# Mutants of a minibinder against a sarcosine oxidase gamma subunit

The target was a Rhodobacterales protein of the sarcosine oxidase gamma subunit family.

Target sequence: MAEYRLTSEEFLNGYQAQFGPISLREISDICMVSMAVPLAEEQAVQKALKAGFGIDMPDIGQSQCAAPLDSRVLRMGLDQMFVLFPRAQNIGRAEQQIKTLMKSAVYTTDQSHNWVGLEISGPGCRSALERICPIDLHPERFAIDAVARTQMEHLGTIILCVDHETYWLFSASSSAKSFLHALETSIHNVQ

Starting binder sequence: SEYSEYFLIFAEGAIEGLRKYPDEVSLEEILEIFEEFLKEDLGVEDEELEKIIKEFKEYVEENL

This is the structural model for those sequences.
């Protein structure tokens, strides 16, 4: 049966729009896997990241790109990390692939179906985000690779700075249309 | 080979880890990780397992 033919995570049908200098698009080709750090196992997790991903453990509120899987490891809290990597790099079950690279030092869960992703970029995008988000996004306080959990119009949101004036935003996939509407409205209001 | 993408993914991580953290990462430990993956996730056993692990070790060593 073809139930797995819906493996694409297009909750917004591949949304893409341009609002003057600001671009907004759905991120639809990314796997997301959570990694939970077991109590008192931080050293084992650090060793696994070095051996499996060639990186040190990111500080809380930071992310780090890694060559394996063309991935990015986000550290959201003391014991919580996400790994983002292209769907094209997923050969089997995403969470098992990550668990094996981590030498089973973490508990893994596939999060790809739980989150809708949007990329906002271009001059003025920070102003649009700051209208609806309490985080100070000034580059000195929220630099490239910075990540945080916050709220945007009462929707729980993960915000990640991936490049100059370029942010990836993730919210509950069940709220995808409300999330998109909040961003569209804010972009409109700074234009 | 049916394992070629996994081979390269694990090798890339190994090379990066060994280059950046030579005092904290050992090739022997990396071989254990890859061997466990081949056995548990892909069902590779016996002579084929030994062959793949030998090739992996040689590849990583040649690219350090």
């Amino acid at each position: 049966m073809a139930e797995y033919r819906l493996t694409s995570e297009e909750f917004l049908n591949g949304y893409q729009a341009q609002f003057g200098p600001i671009s907004l698009r759905e991120i639809s080709d990314i796997c997301m896997v959570s990694m939970a750090v077991p109590l008192a196992e931080e050293q084992a997790v650090q060793k696994a990241l070095k051996a499996g991903f060639g990186i040190d453990m990111p500080d809380i509120g930071q992310s780090q790109c890694a060559a394996p899987l063309d991935s990015r490891v986000l550290r959201m809290g003391l014991d919580q990390m996400f790994v983002l990597f292209p769907r094209a790099q997923n050969i089997g079950r995403a969470e098992q692939q990550i668990k094996t690279l981590m030498k089973s030092a973490v508990y893994t869960t596939d999060q790809s179906h739980n989150w809708v992703g949007l990329e906002i970029s271009g001059p003025g995008c920070r102003s649009a985000l700051e209208r609806i988000c309490p985080i100070d996004l000034h580059p000195e306080r929220f630099a490239i690779d910075a990540v945080a959990r916050t709220q945007m119009e009462h929707l729980g949101t993960i915000i990640l700075c991936v490049d100059h004036e370029t942010y990836w935003l993730f919210s509950a996939s069940s709220s995808a249309k409300s999330f998109l509407h909040a961003l569209e409205t804010s972009i409109h209001n700074v234009q | 080979s049916e394992y070629s993408e996994y081979f390269l993914i694990f090798a890339e991580g190994a090379i990066e880890g060994l280059r950046k953290y030579p005092d904290e990462v050992s090739l022997e430990e990396i071989l254990e990780i890859f061997e466990e993956f081949l056995k548990e996730d892909l069902g590779v056993e016996d002579e084929e397992l030994e062959k793949i692990i030998k090739e992996f070790k040689e590849y990583v060593e040649e690219n350090l």

All structures and binding outcomes described here were computed, and none was measured.

1. The first mutant carried G13Y in helix 1 of the binder, where Gly13 had only grazed the target's Ala51, Gly54 and Pro68. It underperformed the starting design in silico and was discarded. The mutant could not be placed reliably on the target. Glycine lets a helix approach another surface closely, and there was probably no room for a tyrosine ring.

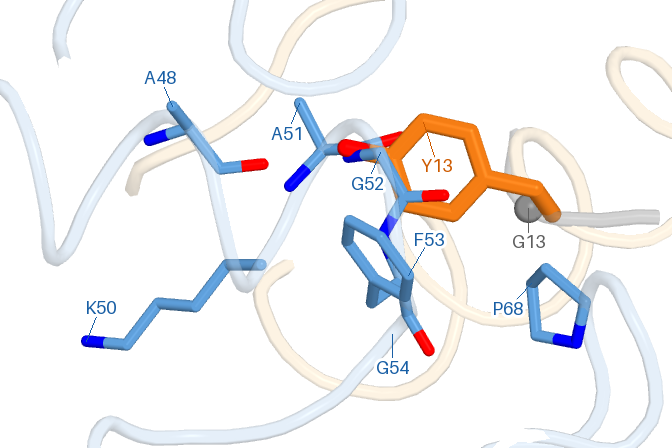
G13Y is overlaid on the earlier pose, with the old residue in gray, the new one in orange and target residues, including Ala51, Gly54 and Pro68, in blue. Throughout, dashed lines are the polar contacts of just the one model drawn; some don't hold up in repeat predictions, and the text doesn't count them.

2. E24D and L31I were made together. Glu24, in the binder's loop, had packed against target Lys50 and formed a salt bridge with it, while Leu31 in helix 2 had no persistent target contact. The pair was predicted to be neutral and was not kept. Asp24 preserved both interactions with Lys50, and its backbone hydrogen-bonded to target Lys47. Elsewhere, binder Phe37 shifted from target Thr100 to Gln97, binder Asp41 reached target Ile91, and binder Glu29 stopped packing against Lys47. The shorter acid appeared to serve the lysine about equally well.

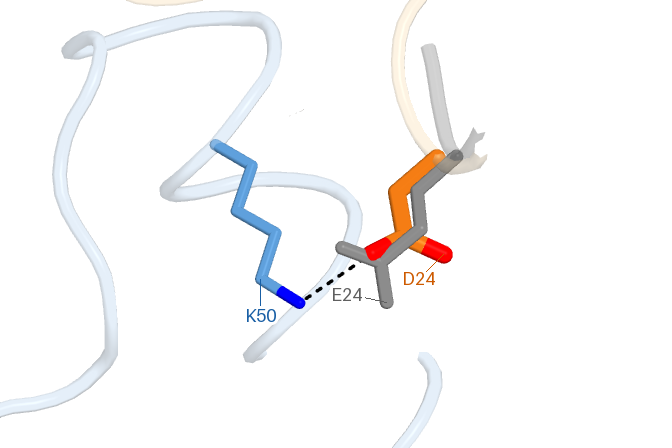
E24D is shown with target Lys50.

3. I33H replaced a helix 2 isoleucine that had rested against target Lys103. This mutant came out far ahead in the prediction and became the running best. His33 retained the Lys103 contact and added a hydrogen bond to the backbone of target Thr100. Binder Glu12 also gained packing against target Pro68, while binder Glu29 lost its packing against target Lys47. The likely advantage was that histidine could both lie against a lysine side chain and donate a hydrogen bond, whereas isoleucine offered only a nonpolar surface.

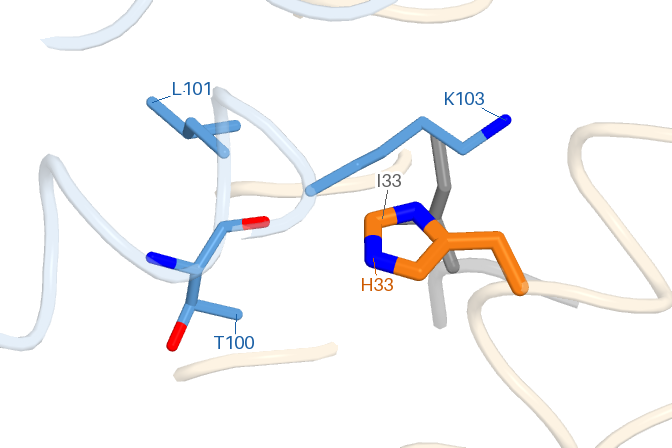
I33H is shown with target Thr100, Leu101 and Lys103.

4. E24W put tryptophan in place of the loop glutamate that packed and paired with target Lys50. The mutation was predicted to be strongly deleterious and was dropped. Trp24 lay against target Gln46 and Lys50, but the salt bridge was gone. Given the earlier tolerance of aspartate, negative charge seemed to matter more here than added surface.

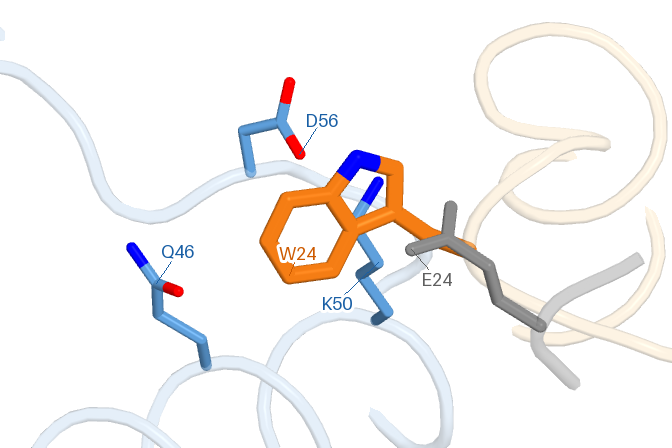
E24W appears beside target Gln46, Lys50 and Asp56.

5. The next mutant combined G13I with F37D. In the running best, Gly13 lightly brushed the target's Lys50, Ala51, Gly52, Gly54 and Pro68, and Phe37 in helix 2 packed against target Thr100. The mutant fell far behind in the prediction, leaving the running best unchanged. No dependable binding arrangement emerged. Isoleucine may have crowded position 13, as suspected for tyrosine, and aspartate put a charge where an aromatic ring had packed. The two effects could not be separated.

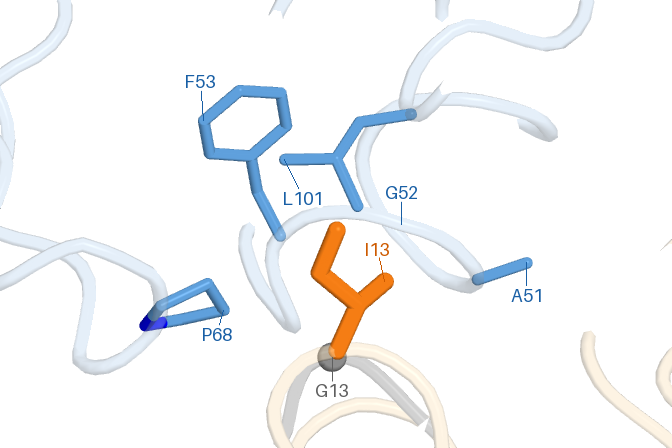
G13I is overlaid on the earlier pose with target Ala51, Gly52, Phe53, Pro68 and Leu101.

6. F10Y added a hydroxyl to the helix 1 phenylalanine that contacted target Thr100. In silico, the mutant underperformed by a wide margin and was set aside. Tyr10 packed against target Thr100 and Leu101, and binder Asp41 gained a hydrogen bond to target Gln96, so the contacts did not explain the loss. One possibility was that the hydroxyl became partly buried without a hydrogen-bonding partner.

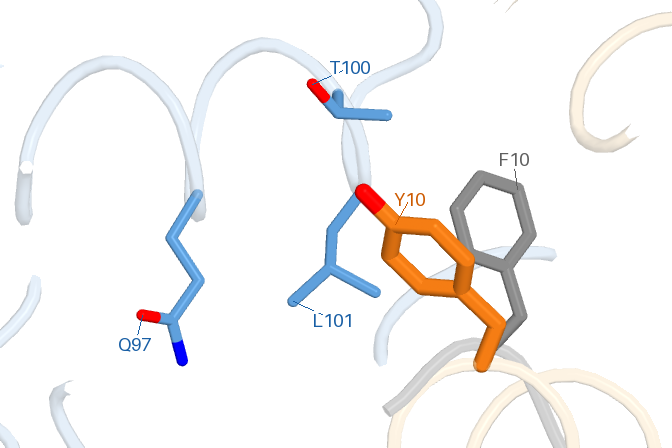
F10Y is drawn with target Gln97, Thr100 and Leu101.

7. Y21T altered the binder's loop, where Tyr21 had lain against target Lys50, Ile55 and Asp56 and hydrogen-bonded to the Asp56 backbone. The prediction put this mutant far behind the running best, and it was not retained. Its position on the target was uncertain. Threonine also carries a hydroxyl, but its short, branched side chain probably could not cover the surface that the ring had spanned.

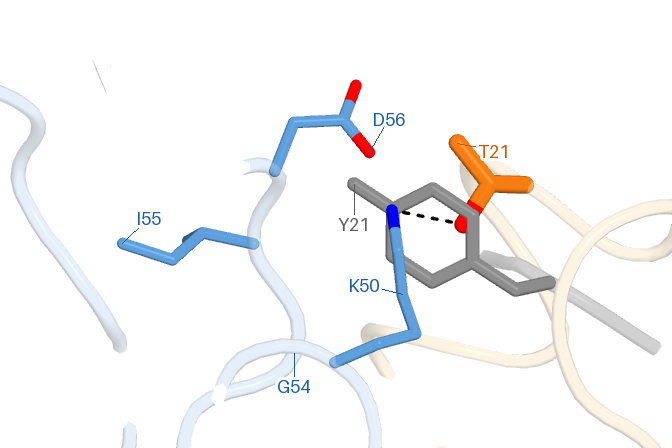
Y21T is shown with target Lys50, Gly54, Ile55 and Asp56.

8. E12Q removed the charge from Glu12 in helix 1, which packed against target Ala67 and Pro68. The mutant came out level in the prediction, so glutamate stayed. Gln12 touched the same residues, suggesting that this uncharged stretch of target loop depended on the shape of the side chain more than on its charge.

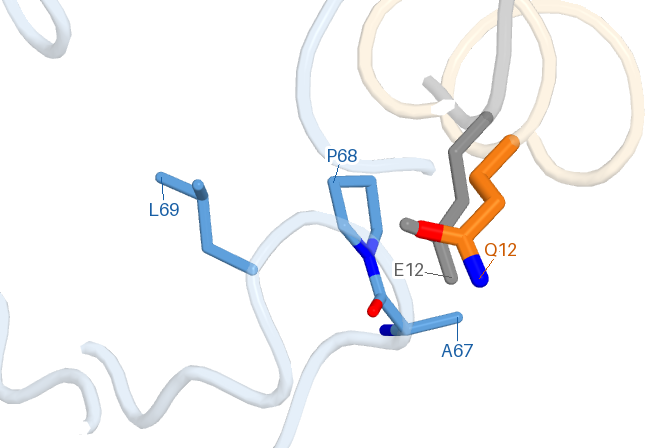
E12Q appears with target Ala67, Pro68 and Leu69.

9. S4E changed a serine near the start of helix 1 that made no lasting contact with the target. The mutant outperformed the running best in silico and replaced it, carrying S4E forward with I33H. Glu4 made no lasting contact either, so the interface offered no direct explanation. Glutamate may have stabilized the helix, since it favors helical structure more than serine does and its charge suits a helix's amino end.

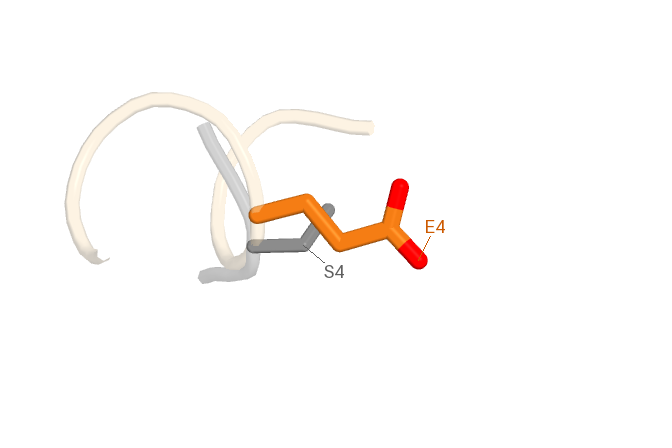
S4E is shown with no target residue near enough to be drawn.

10. H33D exchanged the histidine that hydrogen-bonded to the target's Thr100 backbone and leaned on its Lys103. The mutation was predicted to be highly deleterious, and His33 remained. Asp33 still packed against Lys103 but lacked the hydrogen bond, as isoleucine had. A charged carboxylate cannot donate to a backbone carbonyl, which probably cost this design an important attachment, and no salt bridge to the lysine appeared in compensation.

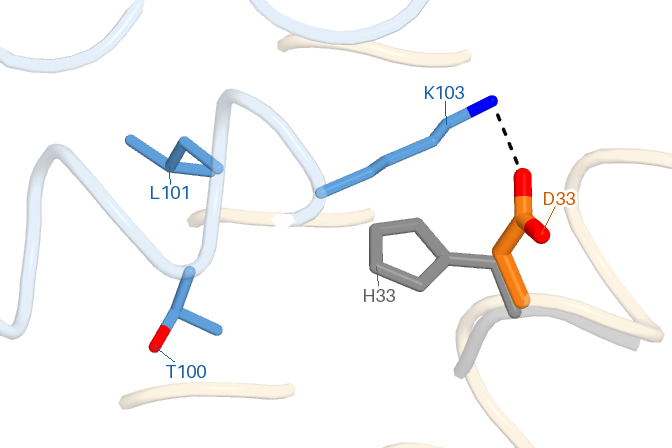
H33D is drawn beside target Thr100, Leu101 and Lys103.

11. D41G removed the side chain of Asp41 in helix 2, which by then only skimmed target Gln96. This mutant came out behind in the prediction and was discarded. Gly41 had no stable contact with the target. Because so little contact was lost, the more plausible cost was a loosening of the helix by the flexible glycine.

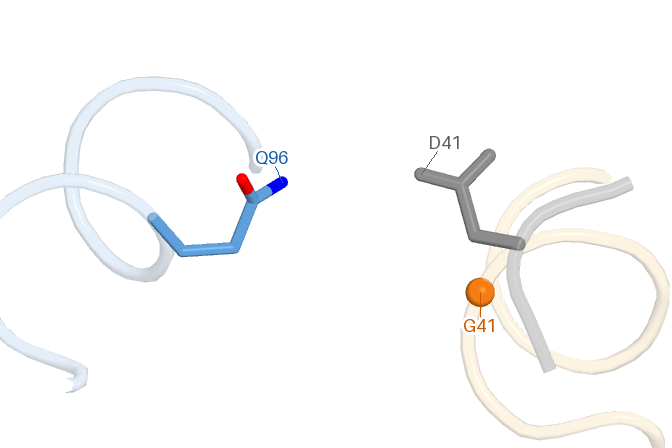
D41G is shown with target Gln96.

12. F10I and I30W were introduced together. Phe10 in helix 1 had packed against target Thr100, and Ile30 in helix 2 had made only glancing contact with target Ala51. The combination was predicted to be beneficial, and both mutations joined S4E and I33H in the running best. Ile10 packed against target Thr100 and Leu101. Trp30 lay against target Ala51, Gly52, Leu101 and Lys103 and hydrogen-bonded to the Ala51 backbone. Binder Tyr6, Ile9 and Glu16 gained packing against target Gln96, Gln97 and Pro68, respectively. In exchange, binder Glu12 left target Ala67, binder Val25 left target Lys50, and binder Lys20 lost its hydrogen bond to the target's Gly54 backbone. The large indole plausibly bridged two target helices that isoleucine could not span, but neither mutation was tested alone, so the gain belonged to the pair.

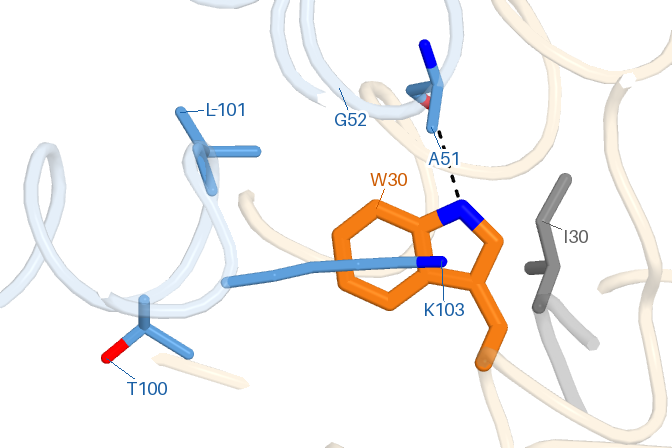
I30W is shown among target Ala51, Gly52, Thr100, Leu101 and Lys103.

13. H33E placed glutamate where histidine still bonded to the target's Thr100 backbone and packed against its Lys103. In silico, the mutant roughly matched the running best, which kept His33. Glu33 held the packing and lost the hydrogen bond, just as Asp33 had, so these contacts did not explain the different outcomes. Glutamate's greater reach and stronger helix preference may have helped, or the newly added Ile10 and Trp30 may have made the bond less important.

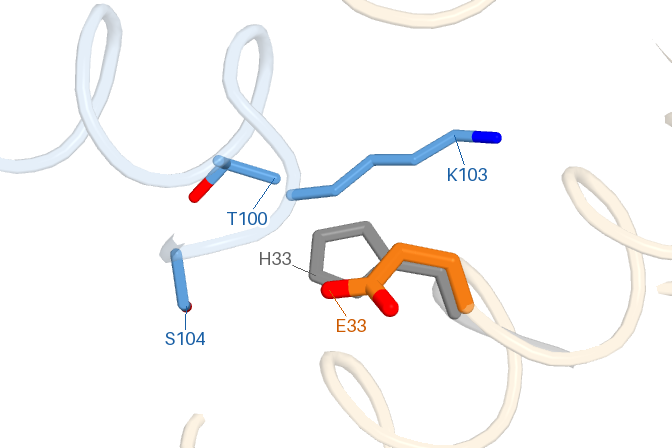
H33E appears with target Thr100, Lys103 and Ser104.

14. E16T shortened a helix 1 side chain that rested on target Ala67 and Pro68. The change was predicted to be neutral and was not adopted. Thr16 kept only the Pro68 contact, which suggested that neither the negative charge nor the reach to Ala67 contributed much.

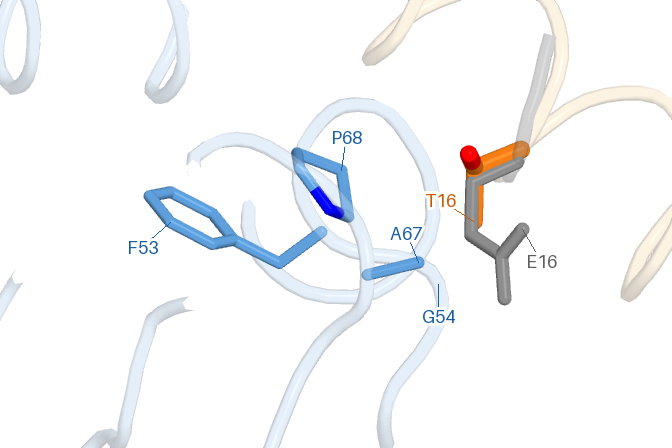
E16T is drawn with target Phe53, Gly54, Ala67 and Pro68.

15. Y21F removed the hydroxyl from the loop tyrosine, which now packed against target Lys50, Gly54 and Ile55 and hydrogen-bonded to the backbone of target Asp56. The prediction showed little difference, and Tyr21 stayed. Phe21 lost the hydrogen bond but packed against all of those residues. Taken with Y21T, this pointed to the aromatic ring as the important feature and to the hydroxyl as dispensable.

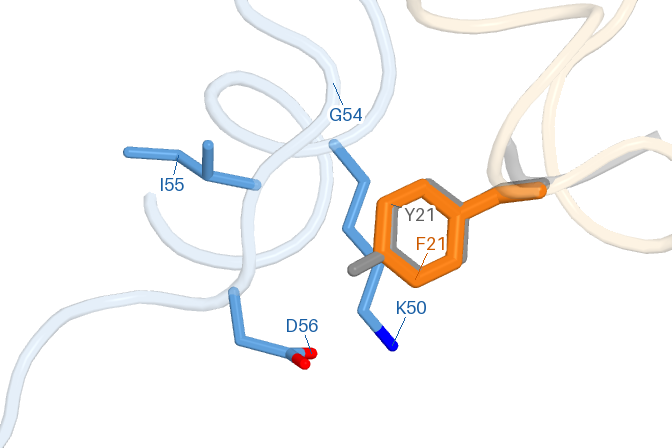
Y21F is shown beside target Lys50, Gly54, Ile55 and Asp56.

16. E16N and G17S changed neighboring positions in helix 1. Glu16 had packed against target Ala67 and Pro68, while Gly17 had just reached target Lys50, Ala51 and Gly54. The mutant underperformed severely in silico and was dropped. No reliable complex was obtained. Since position 16 had accepted threonine, crowding by the new side chain at position 17 was a reasonable suspicion. However, asparagine is a poor helix former, and neither mutation was isolated.

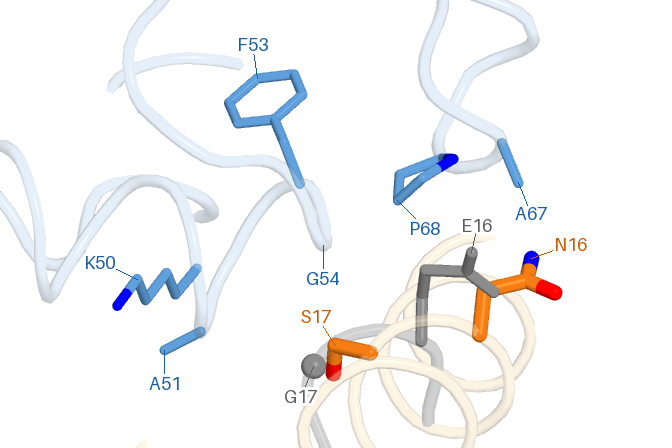
E16N and G17S appear with target Lys50, Ala51, Phe53, Gly54, Ala67 and Pro68.

17. E5I was paired with E16P, both in helix 1. Glu5 had made marginal contact with target Arg93 and Gln97, and Glu16 had lain against target Ala67 and Pro68. The pair came out behind in the prediction, and the running best stood. Ile5 packed against target Ile91, and Pro16 against target Gly54. Binder Tyr6 moved from target Gln96 to Thr100, and binder Ile10 lost target Leu101. Binder Lys20 traded its packing against Gly54 for a hydrogen bond to that residue's backbone, while binder Val25 regained target Lys50. Proline may have distorted the helix and caused these shifts, although a cost from E5I could not be excluded.

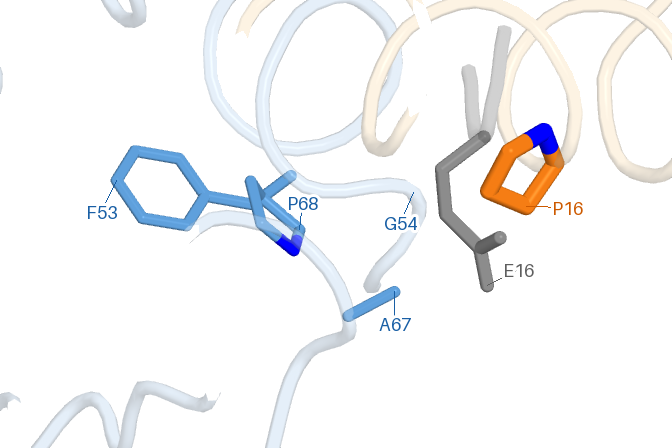
E16P is shown with target Phe53, Gly54, Ala67 and Pro68.

The best design overall carried S4E, F10I, I30W and I33H. It far outperformed the starting design in silico, and its interface was modelled with confidence.

Final binder sequence: SEYEEYFLIIAEGAIEGLRKYPDEVSLEEWLEHFEEFLKEDLGVEDEELEKIIKEFKEYVEENL

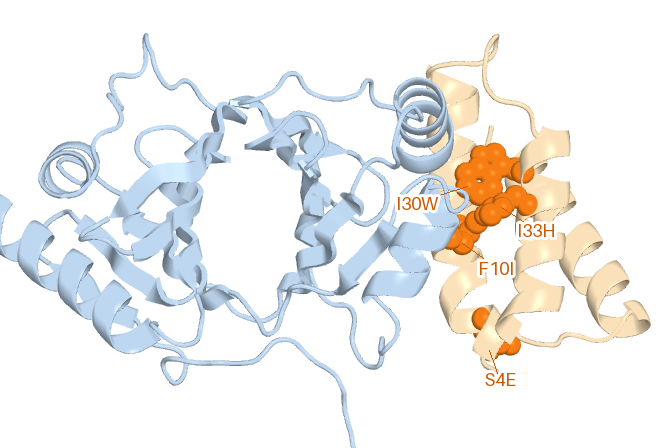
The whole final complex is shown with the target in pale blue, the binder in pale orange and the side chains that differ from the start as orange spheres.

Taken together, the predictions favored a binder that engaged both the target's Lys50 to Asp56 stretch and its Gln96 to Lys103 stretch. In the binder's loop, they called for an aromatic ring at position 21 and an acid at position 24 to pair with target Lys50. In the helices, they favored tryptophan at position 30, reaching from target Ala51 to Leu101, in combination with isoleucine at position 10. Histidine at position 33 supplied a hydrogen bond to the target's Thr100 backbone, although glutamate did about as well once that combination was present. Binder Tyr6, Ile9 and Phe37 provided further modelled packing, and glutamate was preferred to serine at position 4 despite having no steady target contact. Positions 12 and 16 tolerated glutamine and threonine, respectively.

The predictions argued against tyrosine at binder position 10, threonine at 21, tryptophan at 24, aspartate at 33 and glycine at 41. They also favored keeping glycine at position 13, where helix 1 passed close to the target. Less certainly, because the evidence came from paired mutations, they favored keeping the binder's Gly17 and Phe37 and avoiding proline within helix 1.